The target is a bacterial BolA family transcriptional regulator.

Target sequence: MIRIPDLIDLVKAQIPDAEVNAMDKTGVSDHFIIHVVSKEFEGKNVMERHRLVQGCLNDAMKDGRIHAAEIKTDVPA

Starting minibinder: RIEKEVEGIRVELSYENGELIIYLARNGDPIFILTAKVERSELEEIVREAFYDVREFSEEAIDEVIRLFLENQ

Here is the predicted structure of the unmutated complex.
């Protein structure tokens, strides 16, 4: 199982400027709601943004550290 | 708002106040979950790309779900 700080570190490893807010939706560390805000999303459509964040998490999802991730992305104000 | 089972995948789509939610799950296991602010004109493209990324759907099933979703918008 993954802890919230470790999940945030996974995202920031590939998107260093990311502001990451994550929540354990189930309380048992298997389904997370993840909101990522980054300048890297400028000029990208929502699917391109989703794929960037998903890419940060792929290894953890494959090895079972993350079961499910609900991803929301935004550009900084 | 659409809630359907399509070719073994649970599909939930909603679009309210400019916010799109796509939820796809296999046997109770979420395999794709997206929440984003999008323009109404972008809905078909984004939903279609999500279905393609999952690679579990026939073209006919994708077209039907998208048609139903857009008609309810």
């Amino acid at each position: 199982m993954i802890r919230i700080p470790d999940l945030i570190d996974l995202v920031k490893a590939q998107i260093p400027d990311a502001e990451v807010n994550a929540m354990d939706k189930t309380g048992v560390s298997d389904h997370f709601i993840i909101h990522v805000v980054s300048k890297e999303f400028e000029g990208k459509n929502v699917m391109e943004r989703h794929r960037l964040v998903q890419g940060c998490l792929n290894d953890a999802m494959k090895d079972g550290r993350i079961h499910a991730a609900e991803i929301k992305t935004d550009v900084p104000a | 708002r659409i809630e359907k089972e399509v070719e073994g995948i649970r599909v939930e789509l909603s679009y309210e106040n400019g916010e799109l939610i796509i939820y796809l799950a296999r046997n109770g296991d979420p395999i794709f979950i997206l929440t984003a602010k999008v323009e109404r004109s972008e809905l078909e493209e984004i939903v279609r790309e999500a279905f393609y990324d999952v690679r579990e759907f026939s073209e006919e099933a994708i077209d039907e779900v998208i048609r139903l979703f857009l008609e309810n918008q």

All structures and binding effects described here are computed predictions, not experimental measurements.

## Candidate 1

Q: Binder Ile21, on strand 3, has no steady contact with the target. Binder Thr35, on strand 4, hydrogen-bonds to target Glu70, rests against target Lys72 and pairs backbone to backbone with target Ile71. What follows from mutating Ile21 to Tyr and Thr35 to Ser?

A: Predicted affinity increases, and this candidate becomes the reference, the design on which further mutations are made. Ser35 keeps only the backbone pairing, while Tyr21 grazes target Glu70. Binder Pro30 now leans on target His67, which loses its hydrogen bond to binder Asp29. These contacts do not clearly explain the gain, and neither mutation can be credited alone.

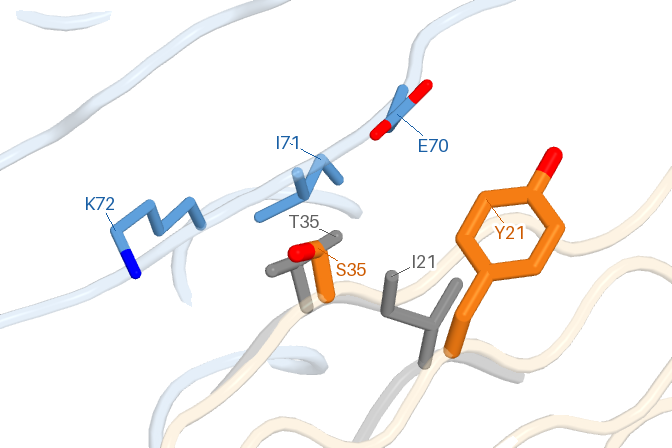
Thr35 to Ser and Ile21 to Tyr, with old side chains in gray, new ones in orange, and target Glu70, Ile71 and Lys72 in blue. Each close-up shows one of several predicted models, with close polar atoms joined by dashes; some don't hold up in repeat predictions, and the text doesn't count them.

## Candidate 2

Q: On binder strand 4, Leu34 lies against target His50. How does Leu34 to Asn fare?

A: It is inferior by the score and is dropped. Asn34 hydrogen-bonds to target His50 and the backbone of target Ile71, while binder Val38 loses its packing against target Val46. The new bonds probably fail to repay the cost of burying an amide in place of a hydrophobic side chain.

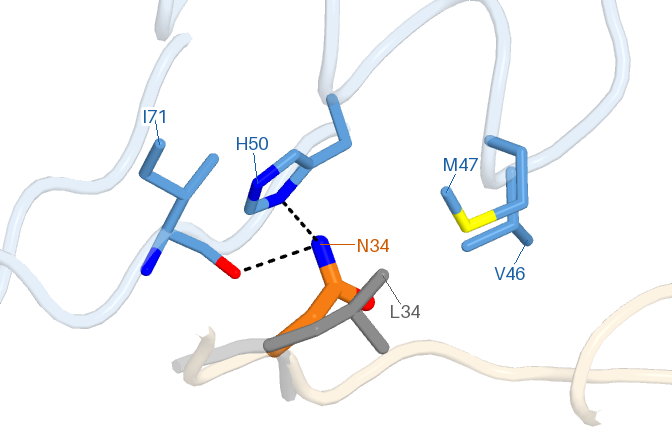
Leu34 to Asn beside target Val46, Met47, His50 and Ile71.

## Candidate 3

Q: Binder Pro30, early in strand 4, touches target His67 and Ala68. What does Pro30 to Gln do?

A: The mutation is expected to hurt, so the reference stands. Gln30 contacts target Met61 and Ala68 and hydrogen-bonds to the backbone of target Ala69, and binder Ile46 meets target Asn45. Losing proline's rigidity may outweigh these additions in this setting.

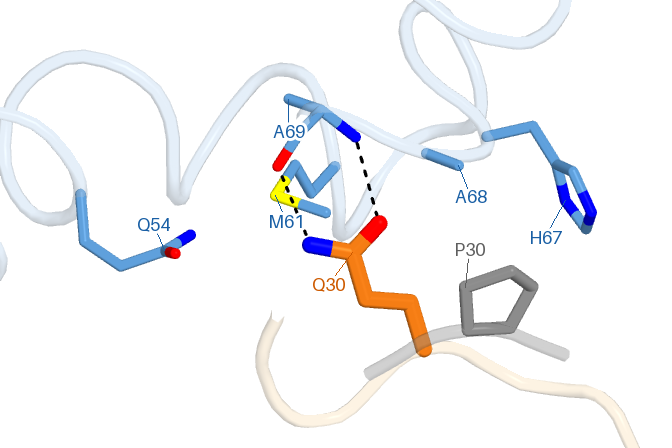
Pro30 to Gln among target Gln54, Met61, His67, Ala68 and Ala69.

## Candidate 4

Q: Binder Asp29, on strand 4, brushes target His67. Binder Glu49, on helix 1, touches target Met47 and forms a salt bridge with target Arg51. What comes of Asp29 to Glu with Glu49 to Lys?

A: Predicted affinity decreases sharply, and both are discarded. The binder can no longer be placed reliably on the target. Putting a positive charge beside target Arg51 is a plausible cause, though the two mutations are not separated.

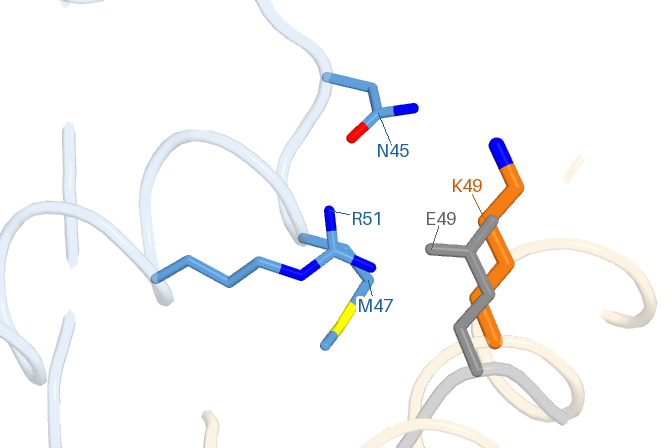
Glu49 to Lys with target Asn45, Met47 and Arg51.

## Candidate 5

Q: Binder Tyr21 lightly touches target Glu70, and binder Arg55 sits in a loop without a lasting target contact. What is the effect of Tyr21 to Ile plus Arg55 to Gly?

A: The pair is inferior by the score and is not kept. Neither new residue engages the target. This fits a useful role for Tyr21, but glycine could also loosen the loop.

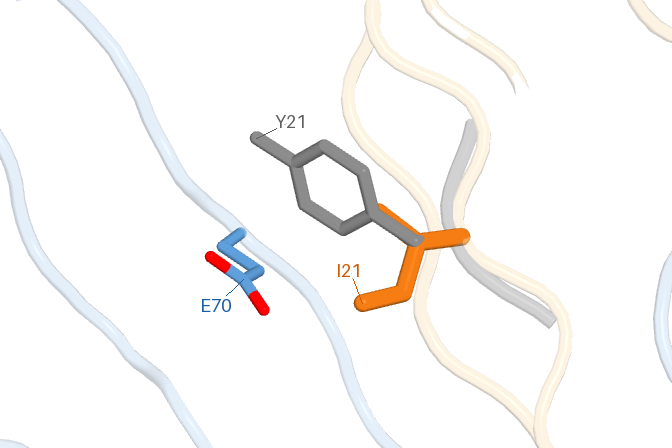
Tyr21 to Ile near target Glu70.

## Candidate 6

Q: Asn17 lies in a binder loop with no steady partner on the target. How does Asn17 to Asp compare with the reference?

A: Predicted affinity is essentially unchanged, and Asn17 stays. Asp17 finds no partner either, so the added charge probably lies too far away to matter.

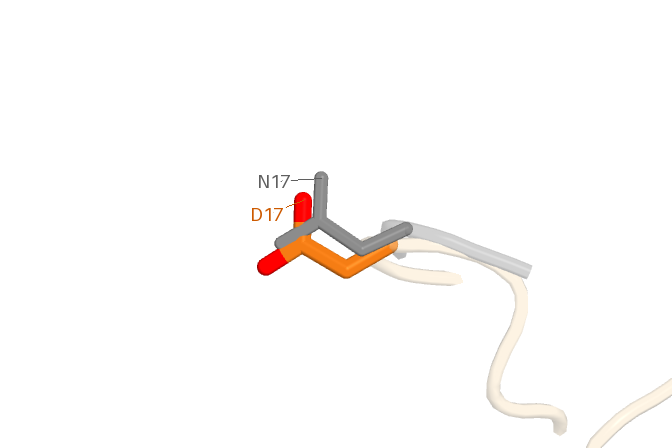
Asn17 to Asp, with no target residue close enough to draw.

## Candidate 7

Q: Binder Glu5, on strand 1, is outside the interface, while binder Ser35 pairs with the backbone of target Ile71. What happens with Glu5 to Asp and Ser35 to Thr?

A: The candidate is about level by the score, and neither mutation is adopted. Asp5 stays out of contact. Thr35 keeps the pairing and adds a hydrogen bond to target Glu70, a bond that seems to be worth little here.

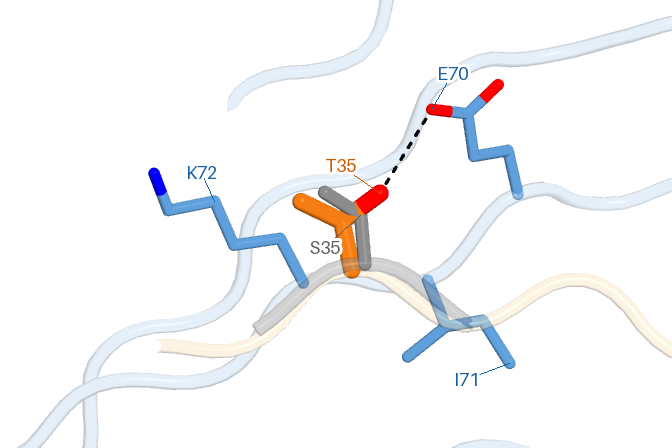
Ser35 to Thr alongside target Glu70, Ile71 and Lys72.

## Candidate 8

Q: Along binder strand 4, Pro30 touches target His67 and Ala68, Phe32 lies against target Met47 and His50, and Ser35 pairs with target Ile71. What results from Pro30 to Gln, Phe32 to Asn and Ser35 to Thr?

A: This combination is superior by the score and becomes the reference. Gln30 contacts target Met61, Ala68 and Ala69, and hydrogen-bonds to target Gln54 and the Ala69 backbone. Asn32 hydrogen-bonds to target His50 and Gln54. Thr35 keeps its pairing and rests on target Glu70.

Elsewhere, binder Ile31 and Glu49 gain backbone hydrogen bonds to target Gln54 and Arg51, respectively, and binder Leu34 reaches target Met47. Packing is lost between binder Ile33 and target Ala69, and between binder Val38 and target Val46.

Gln30 alone was unfavorable, so context matters. Replacing the bulky Phe32 may let a polar network form around target Gln54, although no candidate isolates that mutation.

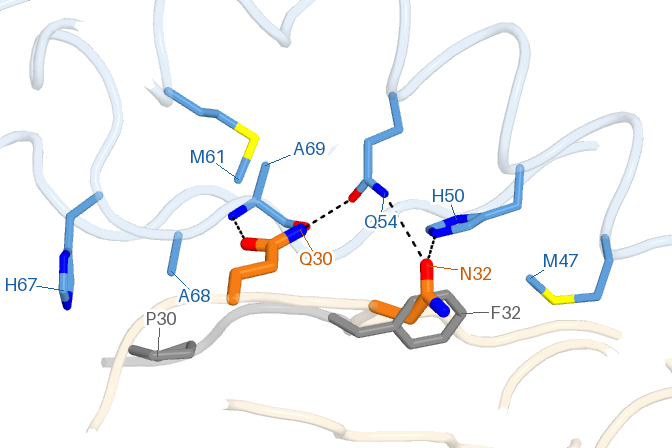
Pro30 to Gln and Phe32 to Asn with target Met47, His50, Gln54, Met61 and Ala69.

## Candidate 9

Q: Arg1, at the binder's amino terminus, makes no sustained contact with the target. What does Arg1 to Gly do?

A: It is expected to help, and Gly1 joins the reference. Glycine makes no steady contact either, so the interface offers no explanation.

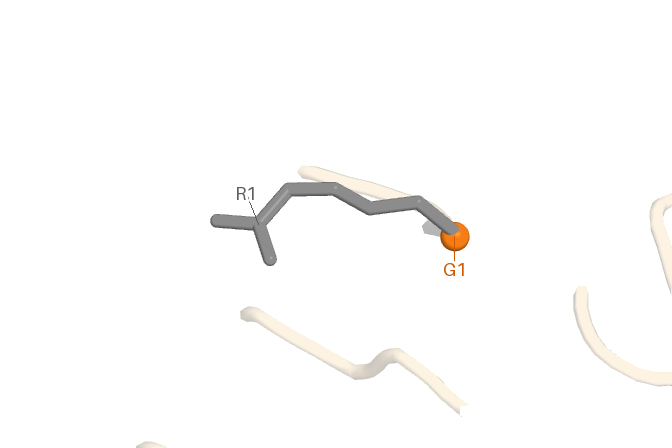
Arg1 to Gly, with no target residue within drawing range.

## Candidate 10

Q: Binder Leu34 sits against target Met47 and His50, and binder Ala50, on helix 1, touches the same methionine. How do Leu34 to Gln and Ala50 to Met fare?

A: They are far inferior by the score, leaving the reference as it is. No trustworthy model of the complex emerges. A polar residue at 34 may again be costly, and Met50 may crowd target Met47.

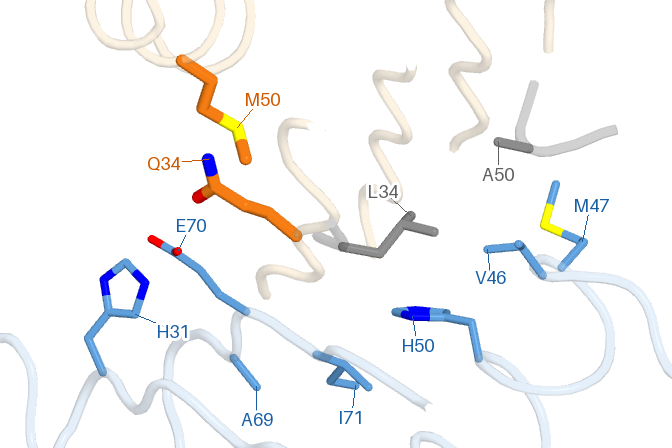
Leu34 to Gln and Ala50 to Met around target Val46, Met47, His50 and Ile71.

## Candidate 11

Q: Binder Gln30 touches target Met61 and Ala69, with hydrogen bonds to target Gln54 and the Ala69 backbone. What follows from Gln30 to Trp?

A: Predicted affinity decreases greatly, so Gln30 remains. The ring covers target Gln54, Met61, Ala68 and Ala69 and bonds to the backbone of target His67, but both of glutamine's hydrogen bonds vanish. Binder Tyr21 also leaves target Glu70. Extra bulk apparently cannot replace well-placed polar groups here.

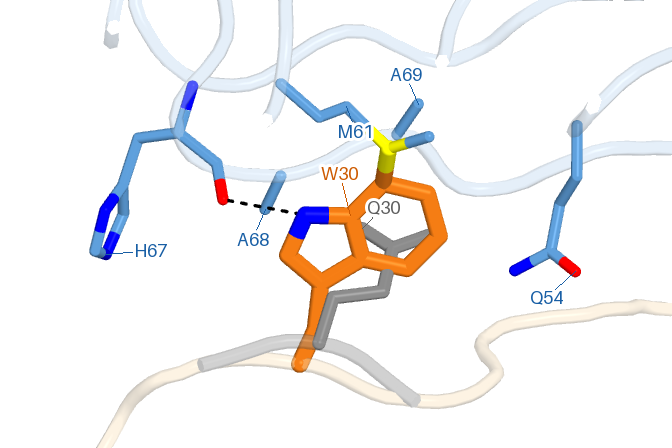
Gln30 to Trp among target Gln54, Met61, His67, Ala68 and Ala69.

## Candidate 12

Q: In the binder, Ile31 makes a backbone hydrogen bond to target Gln54, Leu34 contacts target Met47 and His50, and Ile46 on helix 1 meets target Val46. What comes of Ile31 to Val, Leu34 to Pro and Ile46 to Val?

A: The set is expected to hurt severely and is dropped. The binder shifts: its Val31 and Ile33 now meet target His50, its Asn32 pairs with target Ile71, and its Pro34 lies on target Glu70 and Ile71. Binder Val46 still touches target Val46, but the links from binder Glu19, Tyr21 and Gln30 to target Lys72, Glu70 and Gln54, respectively, are lost. Proline suits strands poorly and may force this slip, though it is not tested alone.

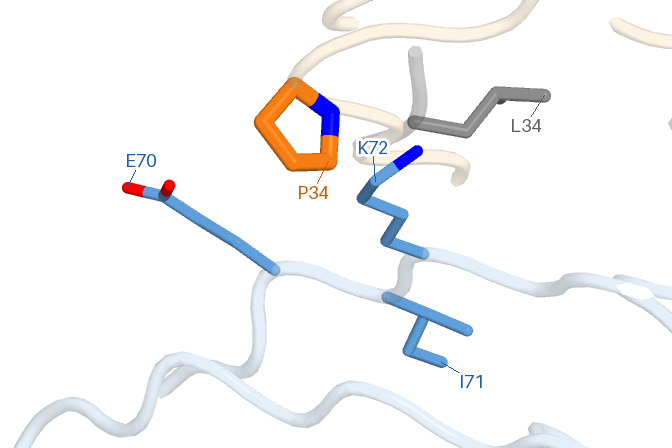
Leu34 to Pro near target Glu70, Ile71 and Lys72, with the reference binder overlaid on the candidate's pose.

## Candidate 13

Q: On binder strand 3, Glu19 forms a salt bridge with target Lys72 and Tyr21 rests on target Glu70. Binder Asn32 hydrogen-bonds to target His50 and Gln54. What is the effect of Glu19 to Gln, Tyr21 to Arg and Asn32 to Ser?

A: Predicted affinity decreases, and the reference holds. Gln19 and Ser32 only skim the former partners. Arg21 forms a salt bridge with target Glu70 but sits near the positive target Lys25, and binder Thr35 gains a hydrogen bond to target Glu70. The lost bonds and added repulsion probably outweigh the gains.

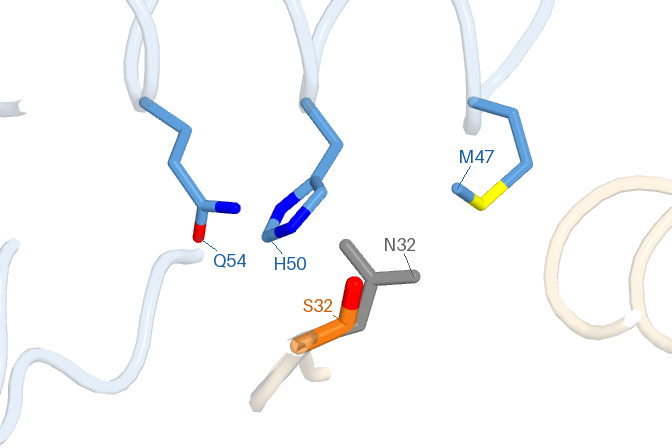
Asn32 to Ser beside target Met47, His50 and Gln54.

## Candidate 14

Q: Val38, in a binder loop, only just reaches target Val46. How does Val38 to Phe fare?

A: By the score it is much inferior, and Val38 stays. Phe38 settles against target Val46, but binder Ile46 loses that contact. Binder Asn32 presses on target His50 and loses its bond to target Gln54. The large ring seems to disturb the fit well beyond its own site.

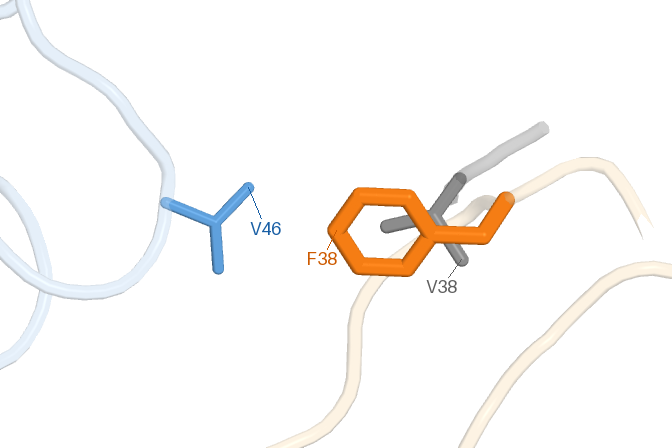
Val38 to Phe next to target Val46.

## Candidate 15

Q: On binder strand 4, Gln30 engages target Gln54, Met61 and Ala69, Leu34 touches target Met47 and His50, and Ala36 meets target Val46. What happens with Gln30 to Phe, Leu34 to Tyr and Ala36 to Tyr?

A: There is a large decrease in predicted affinity, and none is kept. The binder's placement is too uncertain to assign contacts. Three aromatic rings may overfill the interface, and Phe30 cannot make glutamine's side-chain hydrogen bonds.

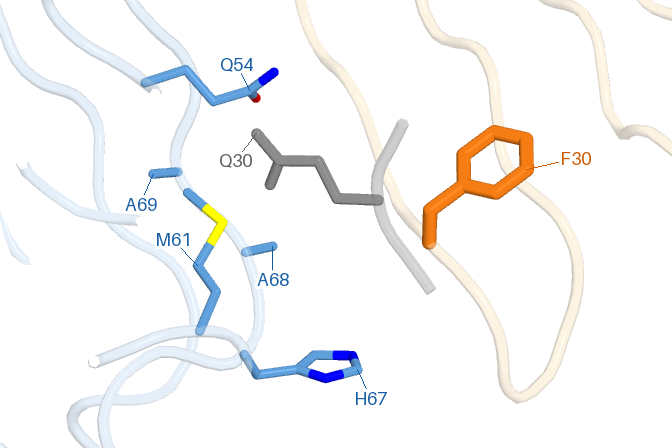
Gln30 to Phe near target Gln54, Met61 and Ala69, with the candidate overlaid on the reference pose.

## Candidate 16

Q: Binder Ile31 bonds through its backbone to target Gln54, and binder Leu34 lies on target Met47 and His50. Asp53, on binder helix 1, forms a salt bridge with target Arg51. What results from Ile31 to Leu, Leu34 to Ile and Asp53 to Ala?

A: Together they are expected to hurt substantially and are set aside. No dependable bound arrangement is found. Removing the salt bridge is a likely contributor, though the altered shapes at 31 and 34 could also matter.

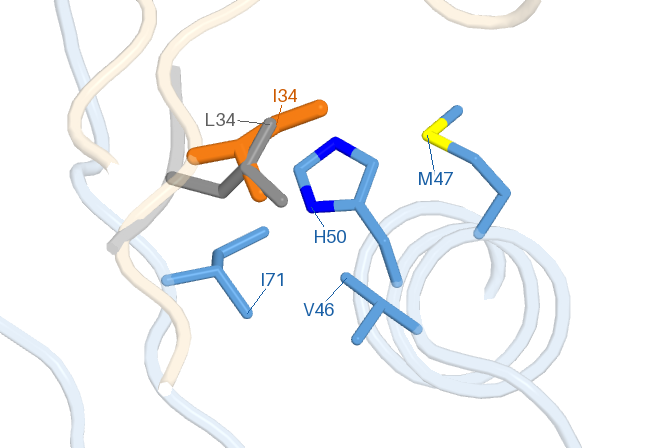
Leu34 to Ile with target Val46, Met47, His50 and Ile71.

## Candidate 17

Q: In the binder, Ile33 touches target Glu70 and pairs with the backbone of target Ile71, Leu34 contacts target Met47 and His50, and Asp53 bridges to target Arg51. What follows from Ile33 to Val, Leu34 to Tyr and Asp53 to Leu?

A: The candidate is far inferior by the score, and the reference is retained. Its position on the target is unresolved. Crowding at 34 and the missing negative charge at 53 are plausible causes that cannot be told apart.

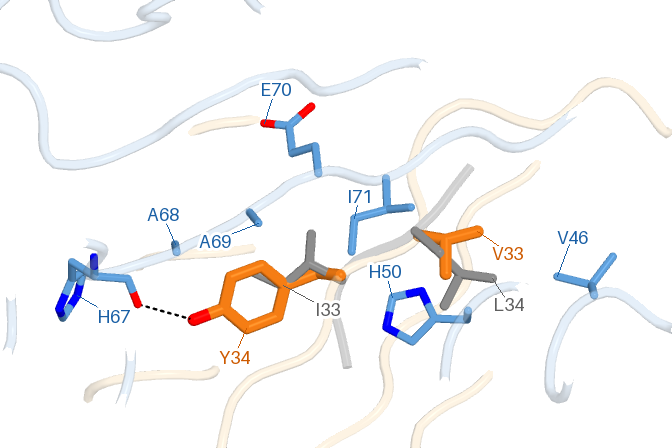
Ile33 to Val and Leu34 to Tyr near target Val46, His50, Glu70 and Ile71.

## The resulting design

Candidate 9 is the best overall, with predicted affinity far above that of the start and a confidently modelled interface. It carries Arg1 to Gly, Ile21 to Tyr, Pro30 to Gln and Phe32 to Asn, with position 35 back at threonine.

Final sequence: GIEKEVEGIRVELSYENGELYIYLARNGDQINILTAKVERSELEEIVREAFYDVREFSEEAIDEVIRLFLENQ

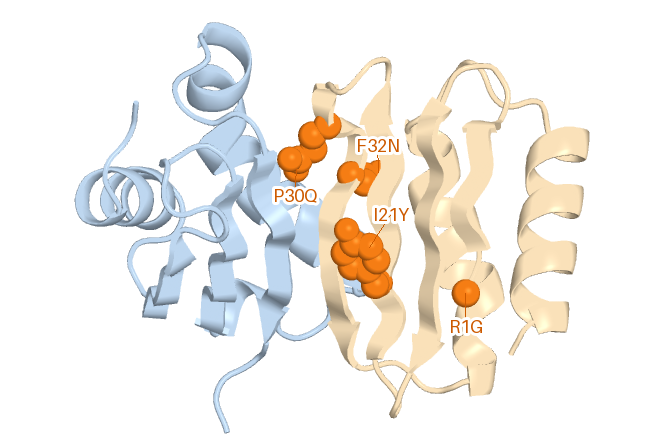
The whole final complex, with the target pale blue, the binder pale orange and side chains that differ from the start as orange spheres.

The predictions favor a binder strand that pairs with target Ile71 through the backbones of positions 33 and 35, with either Thr or Ser tolerated at 35. They favor the amides Gln30 and Asn32 in combination, forming hydrogen bonds to target His50, Gln54 and the Ala69 backbone. The hydrophobic patch around target Val46 and Met47 suits modest nonpolar side chains: binder Leu34, Ala36, Ile46 and Ala50. Around it, the preferred design sets acidic Glu49 and Asp53 against target Arg51, Glu19 against target Lys72, and Tyr21 on target Glu70.

The predictions disfavor large aromatic rings at binder positions 30 and 38, and every candidate that replaces Leu34. They also argue against proline in the middle of the pairing strand and against removing or reversing the charges facing target Arg51, although that evidence comes only from combined mutations.